# Editing a nanobody against a YchJ family protein

The target was a YchJ family protein from uncultured Ilyobacter sp.

Target sequence: MTVCPCKSGKKYEECCKKYIKGTLLPPTAELLMRSRYTAYTIGDIDYILETHDPETVSDISRDTVLAWSESSKWQGLEIVNIKSGKVRDKKGIVEFKVYYTVEEKNQVHHERSQFIKTKGRWYYHGWAK

Starting nanobody, numbered sequentially along the chain: QVQLVETGGGLVQTGGSLRLSCKASGRTDSIFLMGWFRQAPGKERDFVAKIKAVSGGTTYADSVKGRFTISRDNASNMVYLLMNNLKPEDTAVYYCAAYSLDPDIRQFGGPKKYWGQGTQVTVSS

In silico complex, binder last:
Amino acid sequence: MTVCPCKSGKKYEECCKKYIKGTLLPPTAELLMRSRYTAYTIGDIDYILETHDPETVSDISRDTVLAWSESSKWQGLEIVNIKSGKVRDKKGIVEFKVYYTVEEKNQVHHERSQFIKTKGRWYYHGWAK
Amino acid sequence: QVQLVETGGGLVQTGGSLRLSCKASGRTDSIFLMGWFRQAPGKERDFVAKIKAVSGGTTYADSVKGRFTISRDNASNMVYLLMNNLKPEDTAVYYCAAYSLDPDIRQFGGPKKYWGQGTQVTVSS
């Protein structure tokens, strides 16, 4: 069994797979973030779009998400900080860095991201200032 | 911050050839992928071909493989689509697209995409 791409230290089968396959919903903002990163690494574009907040999803498109997923050699995820976003919260902020290479150039995507819980489901809302 | 301008469309008979051109201008240094899409009346905009900005790796839709060739001139920021053995079903507005790692990305949703205005290709029998 392969180690989960999200760098949790768990096997994929015991970490992000259940969220990506829809067997369980991520119970926290952090777990949603880890599962979305993993979805990028395996090219599961549907999961990325489905977990994006409907209020902000018009800011992205399937083909741009696909272009990024396919063009990147994904190298890792680092969770830098978490504010709220636990099981009983309705909002949370996750600060993270994603390491990847595009066309042999090393990239770091550093973001503080707002997550929201609507009708029992966590969604990625957008970046936070 | 990126403008794309397509040229080279027109009317051609079945079996004919056309070469489309797309010039990129503005902040082109962060473009990592360019491509062509097409949209026939009443249909969605469909992928045709794409080319990686540095390595030059190409990808084609199955419907155009062996007939269409995408290429790039890095010095001029030009991307070309050579279309051979054209068929009536190739009739569409063809759009150039560019994907950029713009630092103004607001979302963990990836690169910014730019479109050209489109150029009409009509293939008559």
């Amino acid at each position: 069994m392969t180690v989960c791409p999200c760098k949790s230290g768990k096997k994929y089968e015991e970490c992000c797979k259940k969220y990506i396959k829809g067997t369980l919903l991520p119970p926290t903002a952090e777990l949603l973030m880890r599962s979305r990163y993993t979805a990028y690494t395996i090219g599961d574009i549907d999961y990325i779009l489905e977990t994006h907040d409907p209020e902000t999803v018009s800011d992205i498109s399937r083909d741009t998400v696909l272009a990024w997923s396919e063009s990147s050699k994904w190298q890792g995820l680092e969770i830098v900080n978490i504010k709220s976003g636990k099981v009983r919260d309705k909002k949370g902020i996750v600060e993270f860095k994603v390491y990847y290479t595009v066309e042999e150039k090393n990239q770091v995507h550093h973001e503080r991201s707002q997550f929201i819980k609507t009708k029992g489901r966590w969604y990625y809302h957008g970046w936070a200032k | 911050q990126v403008q794309l301008v397509e040229t080279g469309g027109g009317l051609v008979q079945t079996g004919g050839s056309l070469r489309l051109s797309c010039k990129a201008s503005g902040r082109t240094d962060s473009i990592f992928l360019m491509g062509w899409f097409r949209q026939a009346p009443g249909k969605e905009r469909d992928f045709v071909a794409k080319i990686k900005a540095v390595s030059g790796g190409t990808t084609y839709a199955d419907s155009v493989k062996g007939r269409f060739t995408i290429s790039r001139d890095n010095a001029s920021n030009m991307v070309y689509l050579l279309m051979n053995n054209l068929k009536p079903e190739d009739t569409a507005v063809y759009y150039c697209a560019a994907y950029s790692l713009d630092p103004d990305i607001r979302q963990f949703g990836g690169p910014k995409k730019y479109w050209g205005q489109g150029t009409q290709v009509t293939v008559s029998s």

All structures and binding outcomes described here were computed, and none was measured experimentally.

## 1. K113Y

The first edit replaced the binder's CDR3 residue Lys113, which formed a salt bridge with target Asp63 and rested against Thr64. The mutant came out behind the starting design in the prediction. It could not be placed reliably on the target, perhaps because an aromatic ring suited this polar spot poorly.

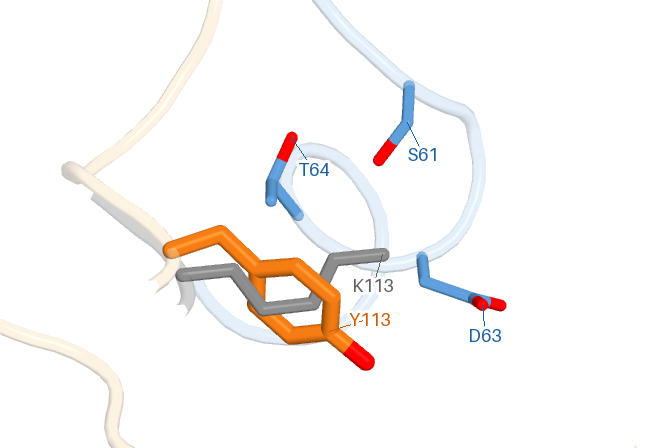
K113Y, with the old side chain in gray, the new one in orange, and target Ser61, Asp63 and Thr64 in blue. Dashes in these pictures mark polar contacts in a single prediction; some don't hold up in repeat predictions, and the text doesn't count them.

## 2. G109S

Gly109 in CDR3, which grazed target Tyr40, Ile60, Thr64, Val65 and Trp68, became serine. The prediction was about level, so glycine stayed. Serine settled against Ile60 alone, probably too little to matter in this largely nonpolar patch.

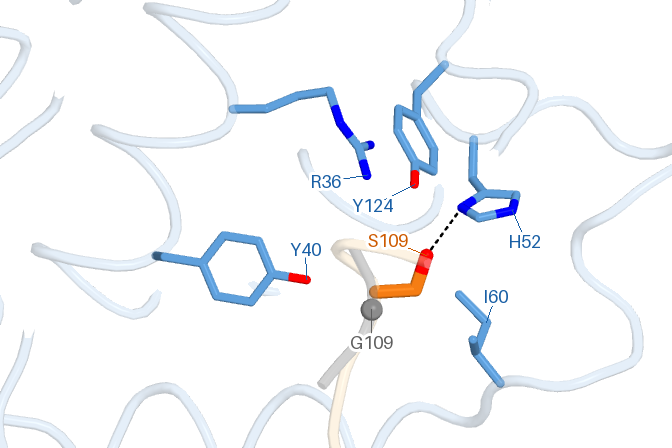
G109S with target Arg36, Tyr40, His52, Ile60 and Tyr124.

## 3. S55R and L101F

This mutant changed CDR2 Ser55, hydrogen-bonded to target Glu103 through backbone and side chain, and CDR3 Leu101, which lay against target Val102 and Gln107. It came out far behind the running best. No dependable pose emerged; either larger side chain might have crowded the interface.

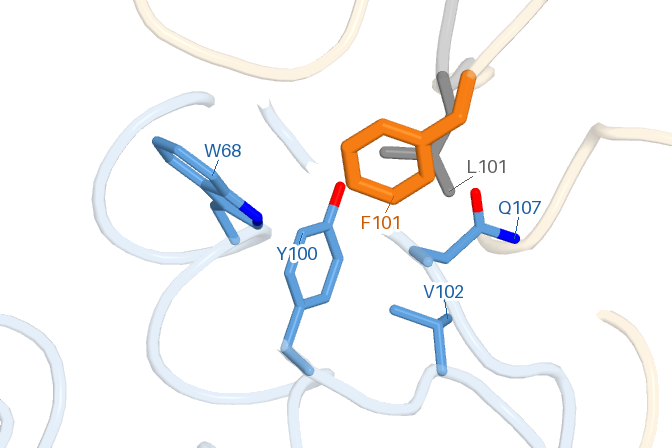
L101F with target Trp68, Tyr100, Val102 and Gln107.

## 4. F32K and G109W

Lysine replaced CDR1 Phe32, which touched target Ser71 and Val102, while tryptophan replaced the binder's loosely engaged Gly109. The prediction put the pair far behind, with no trustworthy placement. Lost nonpolar packing or excess bulk could have been responsible, but the edits were not separated.

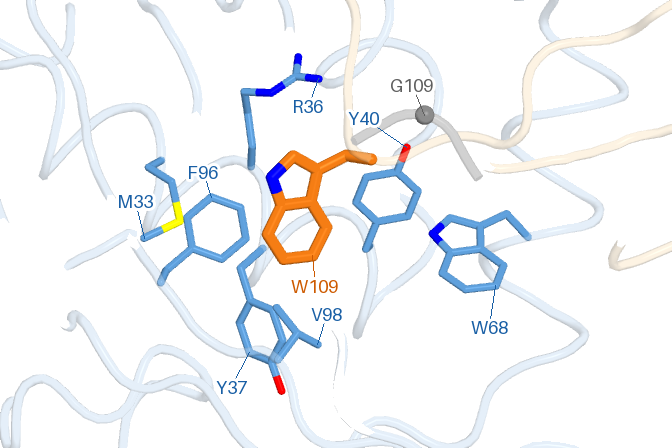
G109W with target Met33, Tyr40, Trp68 and Phe96.

## 5. L101Q

The binder's Leu101, in contact with target Val102 and Gln107, was changed to glutamine. This mutant fell far behind in the prediction, and its pose was uncertain. Since the two side chains are similar in size, the result suggested a need for nonpolar character beside Val102.

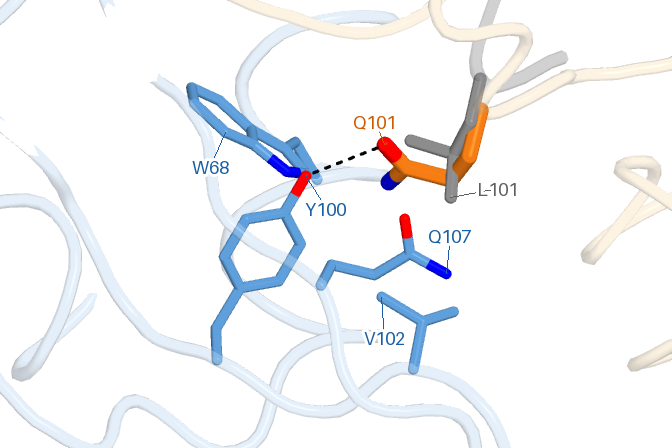
L101Q with target Trp68, Tyr100, Val102 and Gln107.

## 6. G109P and K113E

Two CDR3 edits were combined: proline for Gly109, which skimmed the patch around target Val65, and glutamate for Lys113, the partner of target Asp63. The mutant came out ahead in the prediction and became the running best.

Pro109 packed against target Ile60, Thr64, Val65 and Trp68, while Glu113 hydrogen-bonded to Ser61 and Thr64 despite the like charge of Asp63 nearby. Binder Leu33 and Phe37 gained contacts, although Tyr99 lost its hydrogen bond to target Asp63. Better filling of the patch or the new hydrogen bonds may have helped; neither edit could be credited alone.

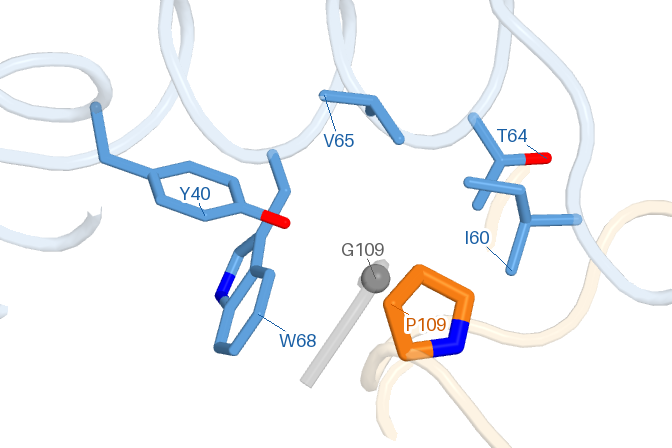
G109P with target Tyr40, Ile60, Thr64, Val65 and Trp68.

## 7. G110P

The neighbouring CDR3 residue, Gly110, only brushed target Trp68 and His109. With proline there, the design came out ahead in the prediction, and the edit was kept. Pro110 lay against both aromatic side chains, plausibly burying more surface while stiffening the loop.

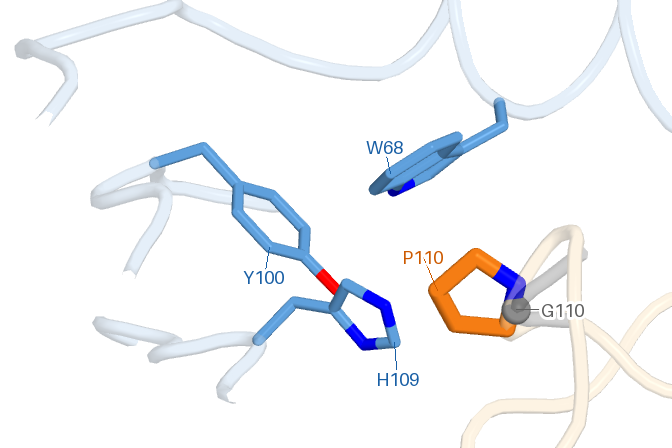
G110P with target Trp68, Tyr100 and His109.

## 8. V54K

Lysine replaced CDR2 Val54, which met target Glu103 through packing and a backbone hydrogen bond. The prediction placed this mutant ahead, making it the running best. Lys54 kept both contacts, and framework Arg45 gained a salt bridge with target Asp63. Positive charge near Glu103 may have helped, though Lys54 formed no salt bridge itself.

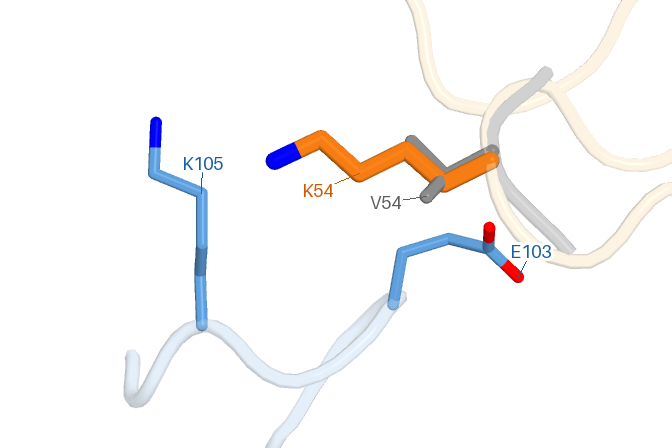
V54K with target Glu103 and Lys105.

## 9. P109Y

The binder's Pro109, by now nestled among target Tyr40, Ile60, Thr64, Val65 and Trp68, became tyrosine. The mutant came out far behind. Tyr109 hydrogen-bonded to target His52 and touched Ile60, but binder Phe108 lost its packing with target Tyr40 and Trp68. The larger ring apparently disturbed its neighbour's fit.

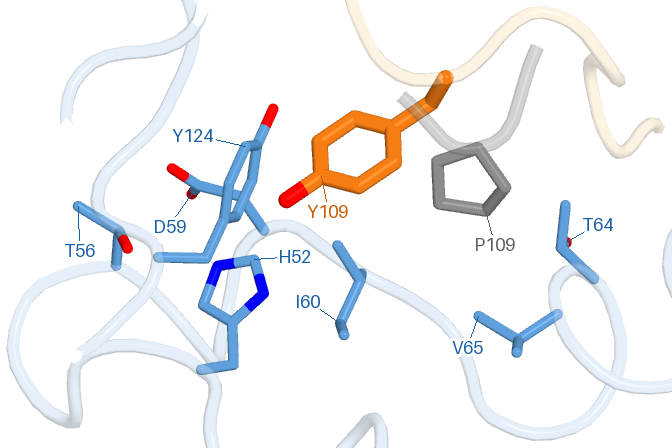
P109Y with target His52, Ile60, Thr64 and Val65.

## 10. K50Y

Lys50 in CDR2, salt-bridged to target Glu70, was exchanged for tyrosine. In the prediction, this left the design far behind. Tyr50 made only glancing contact with target Asp63, Leu66, Ala67 and Glu70, which probably could not replace the charge pair.

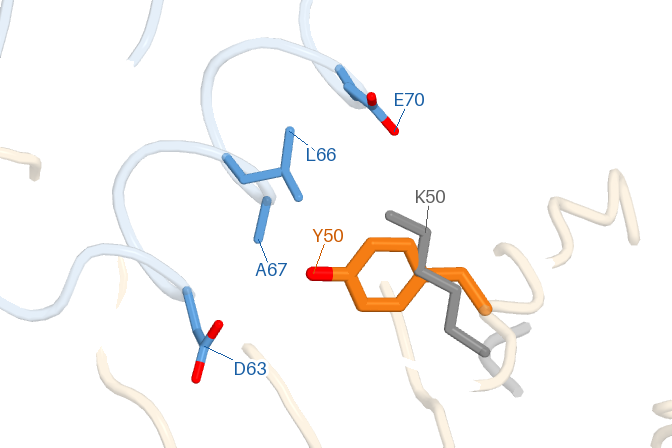
K50Y with target Asp63, Leu66, Ala67 and Glu70.

## 11. P111A

Alanine replaced CDR3 Pro111, which sat against target Thr64 and Trp68. The mutant finished roughly level with the running best and was not carried forward. Ala111 scarcely reached Thr64, but binder Phe32 gained packing with target Ala67 and Trp68, possibly compensating.

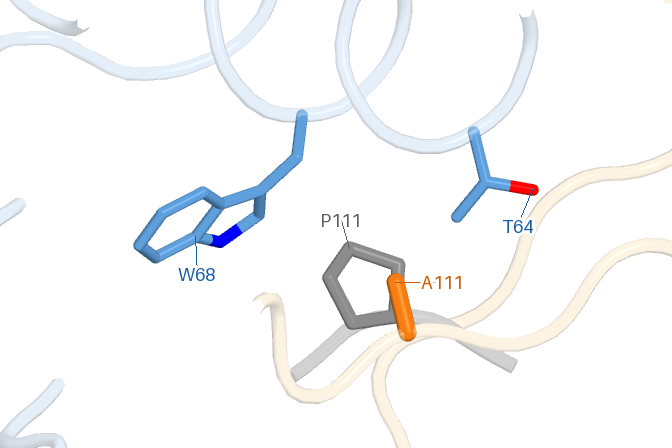
P111A with target Thr64 and Trp68.

## 12. L101K and P111A

The same alanine edit was paired with lysine in place of binder Leu101, the partner of target Val102 and Gln107. Together they came out far behind in the prediction. Both new residues touched target Trp68, and the leucine's contacts disappeared. Because P111A alone was neutral, the likelier cause was charge at a position suited to nonpolar packing.

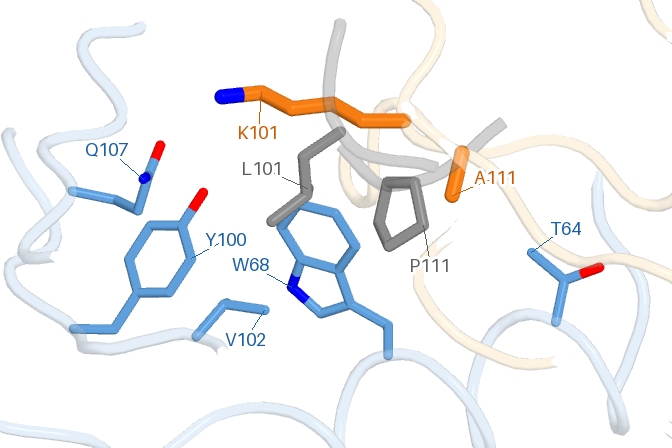
L101K and P111A with target Thr64, Trp68, Val102 and Gln107.

## 13. K50H and S55G

These CDR2 edits replaced Lys50, paired with target Glu70, and Ser55, hydrogen-bonded to target Glu103. The prediction left the mutant far behind. His50 offered Glu70 a hydrogen bond instead of a salt bridge, and Gly55 held no lasting contact. Either loss could have contributed.

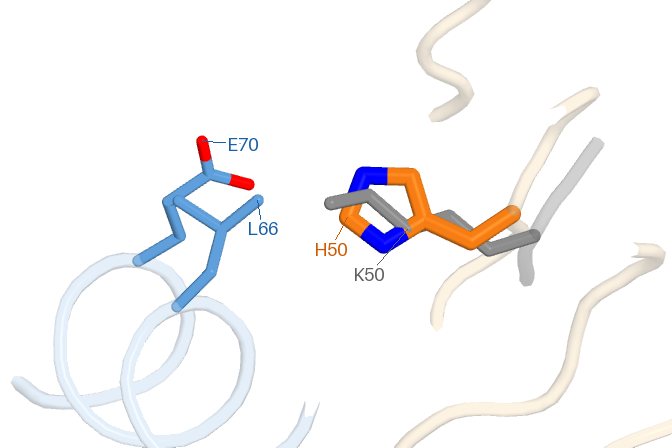
K50H with target Leu66 and Glu70.

## 14. L101I

Binder Leu101, still against target Val102 and Gln107, became its isomer isoleucine. The prediction was essentially unchanged, and leucine was retained. Ile101 touched target Tyr100 and Val102, suggesting that either medium-sized aliphatic side chain could serve.

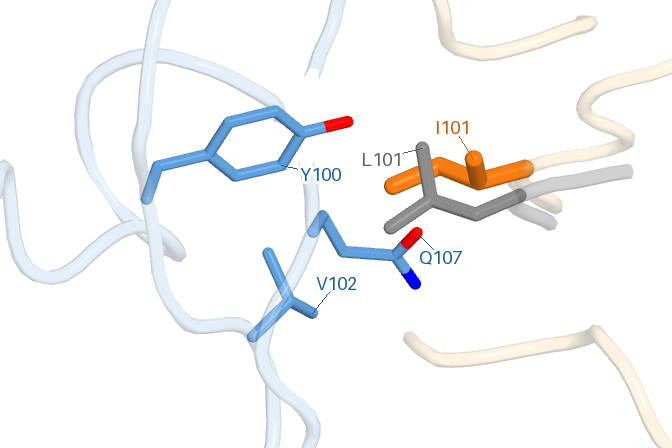
L101I with target Tyr100, Val102 and Gln107.

## 15. P109R

Arginine replaced binder Pro109 in the patch around target Val65 and Trp68. This mutant came out behind the running best. Arg109 formed a salt bridge with target Glu111 and lay against Trp127, but the pose shifted and binder Arg45 lost its bridge to target Asp63. The new contacts seemingly did not repay the loss of proline's compact fit.

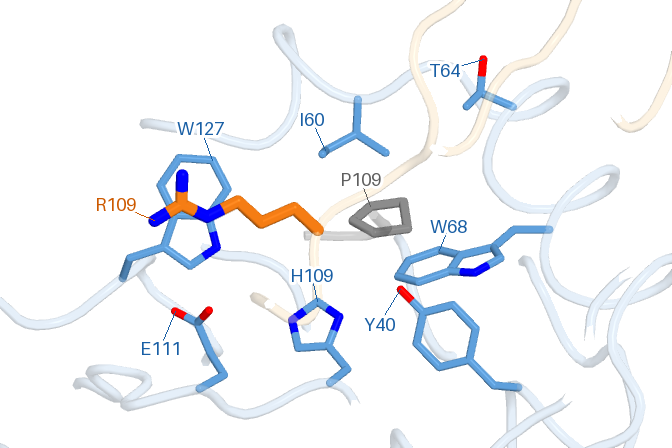
P109R with target Tyr40, Trp68, Glu111 and Trp127.

## 16. K52I

Lys52 in CDR2, which leaned on target Glu103, became isoleucine. The prediction put the mutant behind. Ile52 hardly met Glu103, and binder Ser55 lost both hydrogen bonds to it, so the lysine may have helped hold the loop against this acidic residue.

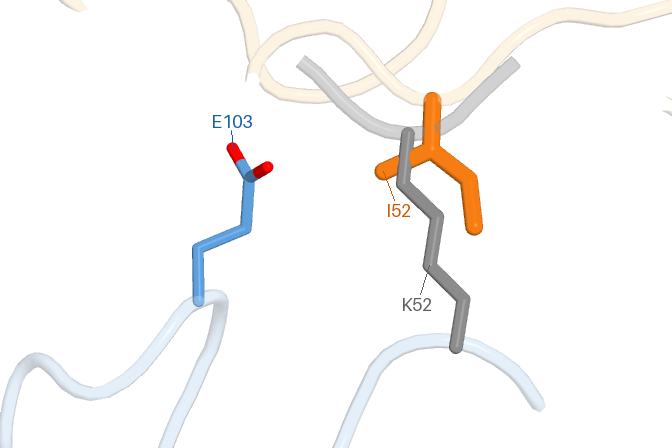
K52I with target Glu103.

## The final design and what the predictions favored

The overall best was mutant 8, carrying V54K, G109P, G110P and K113E. It came out far ahead of the starting design in the prediction, with a confidently modelled interface.

Final sequence: QVQLVETGGGLVQTGGSLRLSCKASGRTDSIFLMGWFRQAPGKERDFVAKIKAKSGGTTYADSVKGRFTISRDNASNMVYLLMNNLKPEDTAVYYCAAYSLDPDIRQFPPPKEYWGQGTQVTVSS

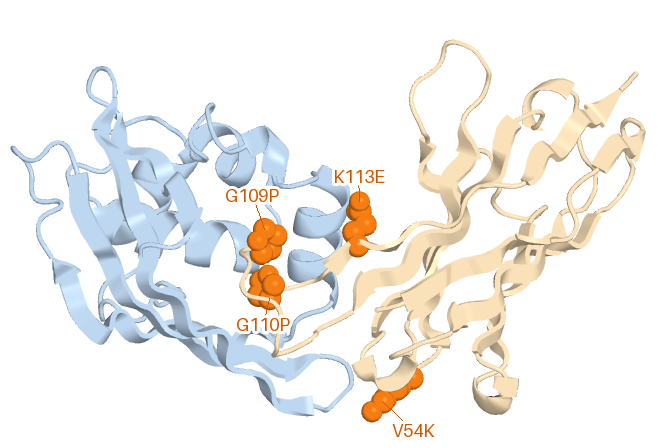
The final complex, with the target in pale blue, the binder in pale orange, and side chains that differ from the start as orange spheres.

The predictions favored compact, nonpolar CDR3 packing around target Trp68. Binder Phe108, never edited, lay among target Tyr40, Trp68, Phe96 and Tyr124, and prolines at 109 and 110 extended that surface, although only Pro110 was tested alone. Binder position 111 tolerated alanine, while 101 did best with leucine or isoleucine against target Val102.

Around this core, the predictions favored polar partners for the target's acidic residues: binder Lys50 for Glu70, and Lys52, Lys54 and Ser55 for Glu103. Binder Glu113, introduced alongside Pro109, supplied hydrogen bonds to target Ser61 and Thr64.

On the binder, they disfavored bulky residues at 109, polar or charged ones at 101, tyrosine at 113, and the tested replacements of Lys50 and Lys52. A new hydrogen bond or salt bridge brought no predicted gain when it came at the expense of the existing packing.